Mutations in a minibinder against UniProt Q56419

Target sequence (UniProt Q56419): MEGRTLEEVQEEVFKRHGVLVPKKELEDLAKALEEAGLLLTEKVEARLKEEEEKLKRERPMRLAGLSYPEGEREARAFLEAFRASYPGEGEEARVLLMPHLEPSRVPEVYGAALAALEKTPPPERIYLVGVAHRPLKEKAAALPVPFQTPFGPALPDLPALQALDALLPFELFNTPLAFREEHSLELPLFFLKGRFPEARVLPLLVARRSPELGEALKVVLRDFPGLLVLAVDLSHVGPRFGDTPLTRTLAEEARRRDLGFLERLAEGEPEAALAFLGANPTRIDGVEVVASLLPLLRERKGKVLAHRLDLEAPTLSAVGAGTLVL

Starting binder sequence: SMEEKIRELAEKLAKLAQELAELVAQGADPEEIEKKMEEFIRVVLELYELTKEMNNPEAEYWLEMTIELVWEFLDAFEEGNVEDAVERLLYIAEAAEFLAEALS

All structures and binding outcomes described here were computed, not measured.

The first trial was F98V, in binder helix 4, where Phe98 lay against target loop residues Pro135 and Leu136. Computationally, the variant bound less favorably than the starting design, which stayed the parent (the best design so far). Val98 could not be placed reliably, but a short, branched side chain may have been unable to reach the loop.

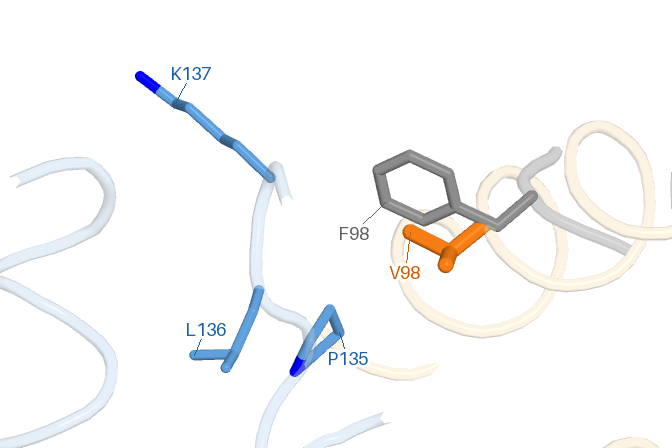
F98V is shown with the old side chain in gray, the new one in orange, and target Pro135, Leu136 and Lys137 in blue. Throughout, dashed lines are the polar contacts of just the one model drawn; a bond that most other predictions lack is treated as absent in the text.

Trial 2 combined M37L in helix 2 with T51D in the following loop, neither site being in consistent contact with the target. The pair left predicted binding about equally good and was not kept. The binder shifted, bringing Leu37 to target Leu26 while binder Pro30 left it, so gains and losses may have cancelled.

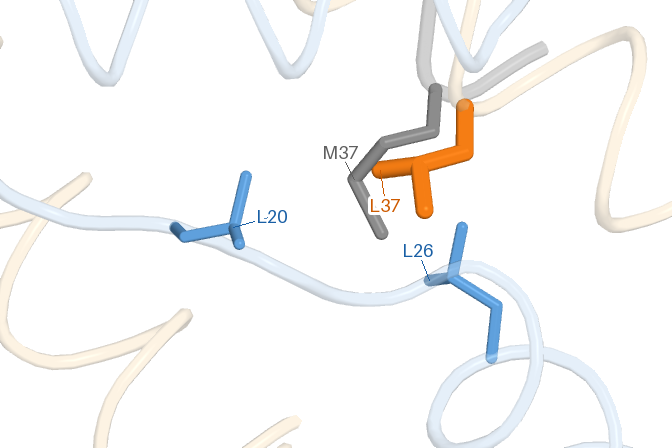
M37L is shown with target Leu20 and Leu26.

Trial 3 was Y48H in helix 2, where Tyr48 hydrogen bonded to the backbone of target Gly242. Compared with the parent, the variant showed a slight gain in predicted affinity and replaced it. His48 rested against Gly242, while binder Leu90 met target Thr41 and binder Tyr61 lost its hydrogen bond to target Ala207. The smaller ring may have fitted this loop a little more easily in this pose.

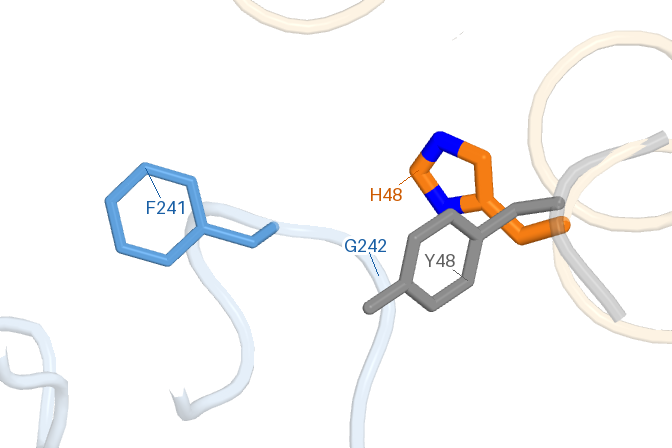
Y48H is shown with target Phe241 and Gly242, the old binder overlaid on the new pose.

Trial 4 combined H48Y, R88L and F98R. His48 touched target Gly242 and Phe98 touched target Pro135, while Arg88 in helix 4 formed a salt bridge with target Glu181, close to target Arg134 and Arg180. In the model, the variant seemed to bind far less strongly than the parent, and it was dropped. Its pose was too uncertain to assign contacts. Losing the salt bridge may have outweighed any relief of repulsion between arginines, but R88L was never tested alone.

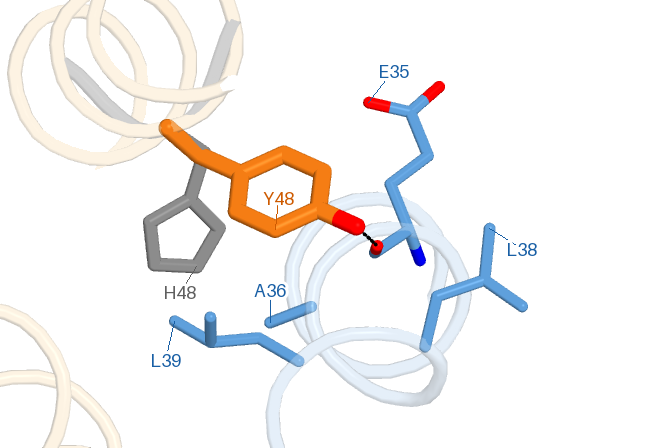
H48Y is shown with target Glu35, Ala36, Leu38 and Leu39, the old binder overlaid on the new pose.

Trial 5 made two loop mutations, K52R and S104D. Lys52 grazed target Gly242, Asp243 and Thr244, and Ser104 had no regular partner. The mutations gave a predicted equivalent of the parent and were not kept. Neither new residue engaged the target consistently, which may explain why little changed despite a shift in pose.

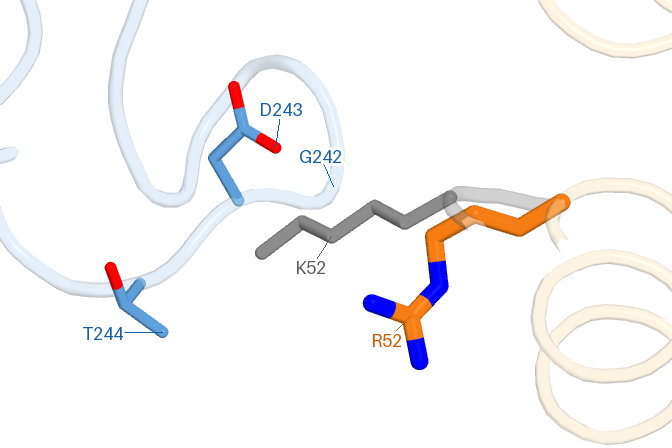
K52R is shown with target Gly242, Asp243 and Thr244.

Trial 6 paired M37L with H48Y. Met37 had no lasting contact, and His48 lay against target Gly242. Predicted affinity stayed level, and the parent was retained. In a shifted pose, Leu37 reached target Leu26 and Tyr48 added a hydrogen bond to the backbone of target Phe241. Binder Glu68 and Trp71 lost contacts with target Arg240, possibly offsetting those gains.

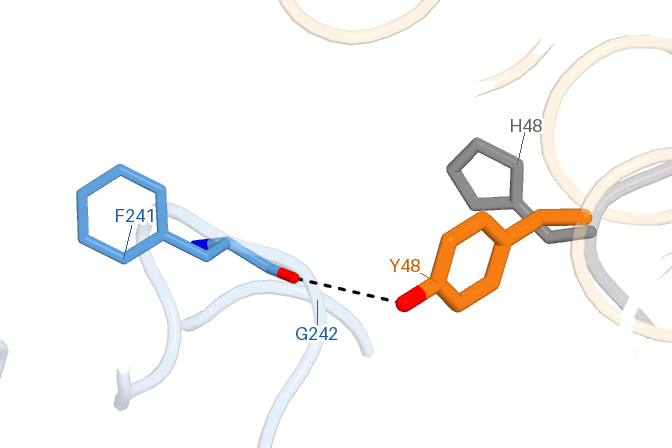
H48Y is shown with target Phe241 and Gly242, the old binder overlaid on the new pose.

Trial 7 combined E34K, E38M and H48Y in helix 2 with L74M in helix 3. Of the old residues, only His48 had a regular partner, target Gly242. Computationally, the variant bound slightly less favorably than the parent and was dropped. The binder moved, with Lys34 forming a salt bridge to target Glu27, Met38 touching target Leu6, Gln10 and Leu26, and Met74 touching target Leu29. Tyr48 hydrogen bonded to target His17 and the backbone of Pro239 and Asp243. Packing against target Leu40, Thr41 and Pro135 was lost elsewhere, but the contacts did not clearly explain the result.

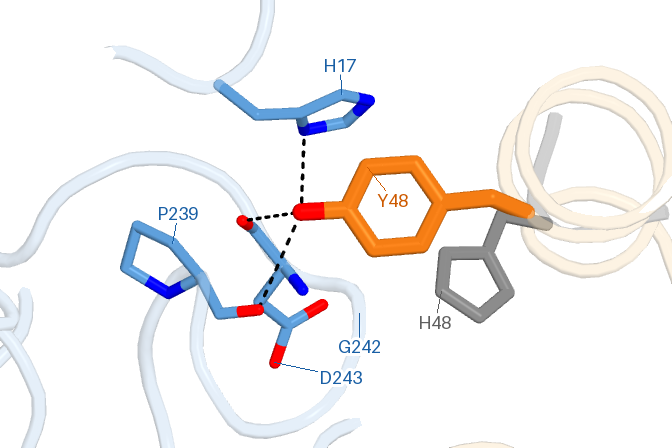
H48Y is shown with target His17, Pro239, Gly242 and Asp243, the old binder overlaid on the new pose.

Trial 8 tested M37L alone, replacing a methionine without a stable target contact. It left the binder about equally good in prediction and was not kept. The pose shifted, but Leu37 found no partner either, consistent with a neutral exchange of similar hydrophobic residues.

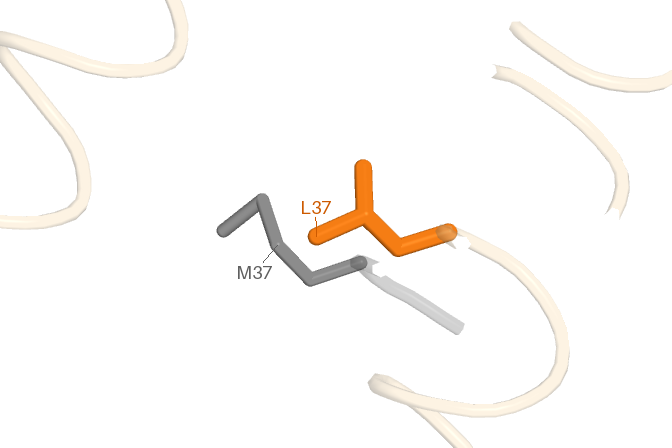
M37L is shown with no target residue near enough to draw.

Trial 9 combined V24A in helix 1 with E78R in helix 3. Neither old residue touched the target consistently. Compared with the parent, the variant showed a gain in predicted affinity, and both mutations were carried forward. The binder settled into a new position, with Ala24 against target Leu33, Arg78 in a salt bridge with target Glu25, and binder Pro30 and Ile33 against target Glu34. The charge reversal plausibly suited this acidic target helix, and alanine may have allowed a closer approach, but their effects were not separated.

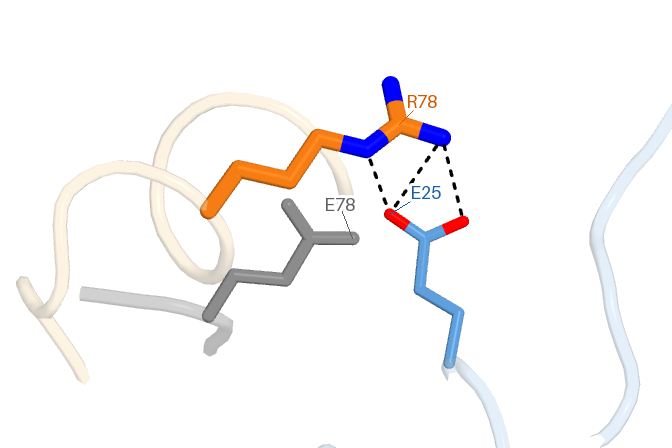
E78R is shown with target Glu25, the old binder overlaid on the new pose.

Trial 10 paired A25S in helix 1 with H48Y. Ala25 shared a backbone hydrogen bond with target Leu39, while His48 now touched target His17 and hydrogen bonded to the backbone of Pro239 and Gly242. In the model, the variant seemed to bind more strongly, and it became the parent. Ser25 kept the backbone bond and added a hydrogen bond to target Glu42. Tyr48 kept the Pro239 bond and lay against target Val13, His17, Val19 and Gly242. The serine hydroxyl, the larger ring's wider packing in this pose, or both could have accounted for the gain.

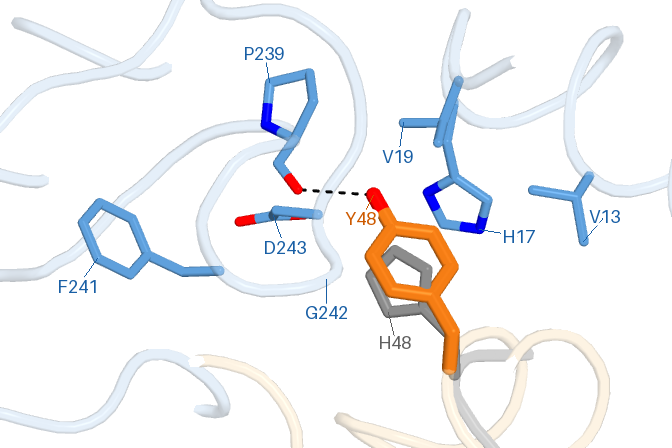
H48Y is shown with target Val13, His17, Val19, Pro239 and Gly242.

Trial 11 combined M37L and K52R. By now Met37 touched target Leu29, and Lys52 touched target Asp243. The mutations made a binder predicted to match the parent and were not kept. Leu37 contacted target Leu29 and Ala30. Arg52 formed a salt bridge with Asp243 but also approached target Arg283, so attraction and repulsion may have balanced.

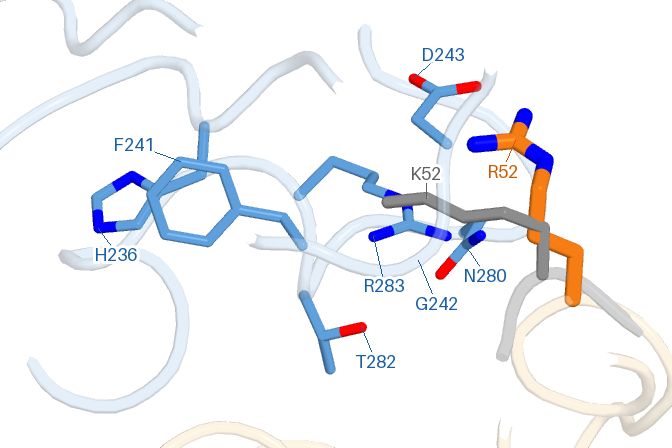
K52R is shown with target residues including Gly242, Asp243 and Arg283.

Trial 12 combined Q26D in helix 1 with E34K and M37L. Gln26 brushed target Leu38, binder Glu34 lay against target Ala30 and the like-charged Glu27, and Met37 touched target Leu29. Predicted affinity probably fell, and the parent was retained. Asp26 still only brushed Leu38, Lys34 formed a salt bridge with Glu27, and Leu37 touched target Leu26, Leu29 and Ala30. However, binder Ser25 lost its hydrogen bonds to target Leu39 and Glu42, which may have cost more than the new charge pair supplied.

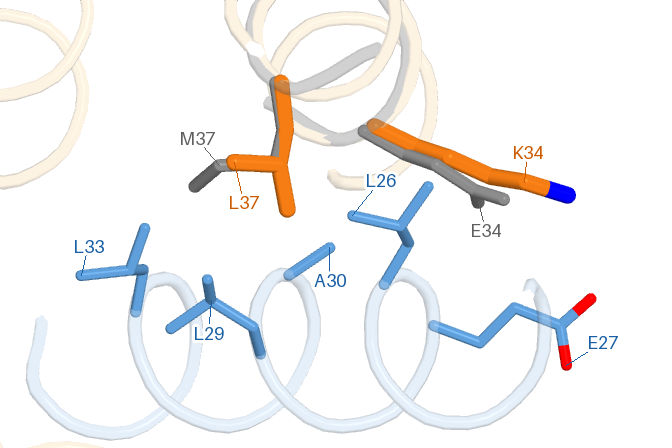
M37L and E34K are shown with target Leu26, Glu27, Leu29, Ala30 and Leu33.

Trial 13 tested F98R alone, replacing the ring that rested on target Pro135. Computationally, the variant bound comparably to the parent and was not kept. Arg98 hydrogen bonded to the backbone of target Leu136, although some contacts with target Arg208 were lost elsewhere. Unlike valine, arginine may have been long enough to stay engaged with this loop.

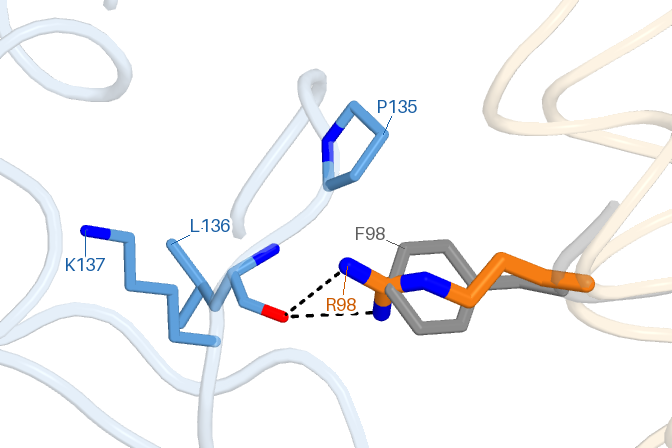
F98R is shown with target Pro135, Leu136 and Lys137.

Trial 14 paired M54K, at a loop position with no regular partner, with E64S in helix 3, where Glu64 formed a salt bridge with target Arg283. The pair left a weaker predicted binder and was dropped. Lys54 only grazed target Ala279, and Ser64 only grazed target Thr282. The missing salt bridge was a likely cause, though the mutations were not separated and binder Ala21 and Ser25 also lost hydrogen bonds.

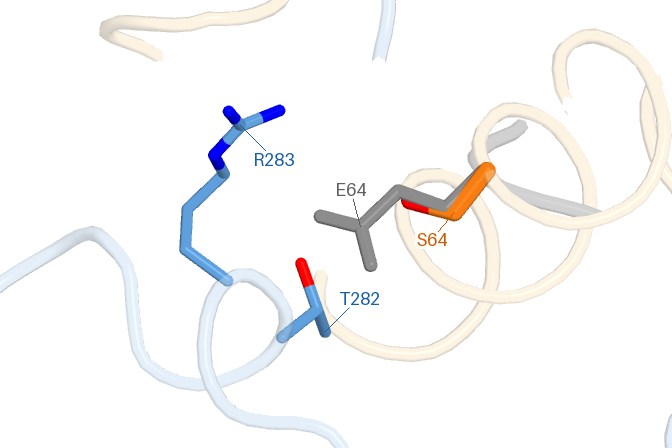
E64S is shown with target Thr282 and Arg283.

The best design came from trial 10 and was predicted to bind far better than the start, with a confidently modelled interface. It carried V24A, A25S and E78R, position 48 having returned to tyrosine.

Final binder sequence: SMEEKIRELAEKLAKLAQELAELASQGADPEEIEKKMEEFIRVVLELYELTKEMNNPEAEYWLEMTIELVWEFLDAFREGNVEDAVERLLYIAEAAEFLAEALS

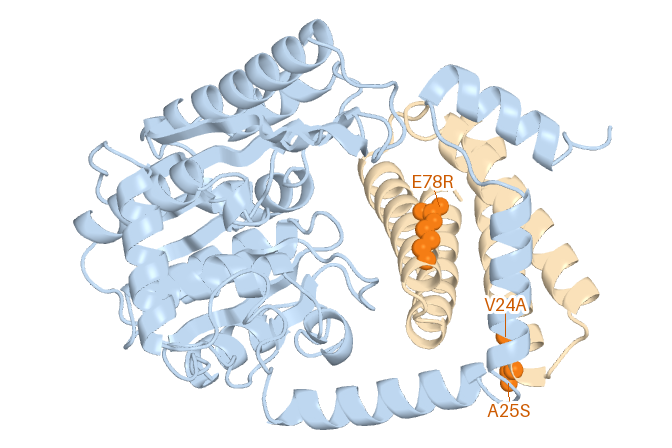
The final complex is shown with the target in pale blue, the binder in pale orange, and side chains differing from the start as orange spheres.

Overall, the predictions favored small residues where binder helix 1 met the target, with Ala24 against target Leu33 and Ser25 hydrogen bonding to target Leu39 and Glu42. They also favored a positive residue at 78 facing target Glu25 and an aromatic ring at 48 beside target Gly242, the choice of histidine or tyrosine apparently depending on context. The clearest gains came from paired mutations, so individual credit remained uncertain. In the final model, binder helix 2 also supplied hydrophobic packing through Ile33, Met37, Ile41 and Leu45, while binder Trp62, Met65 and Tyr91 covered the target loop around Pro135.

The predictions further favored keeping acidic Glu64 opposite target Arg283, basic Arg88 opposite target Glu181, and a long or aromatic side chain at 98. They disfavored valine at 98 and the combinations that removed either salt bridge. Leucine at 37 and arginine at 52 offered no predicted benefit, nor did variants with Lys34, whose new salt bridge came with lost contacts elsewhere.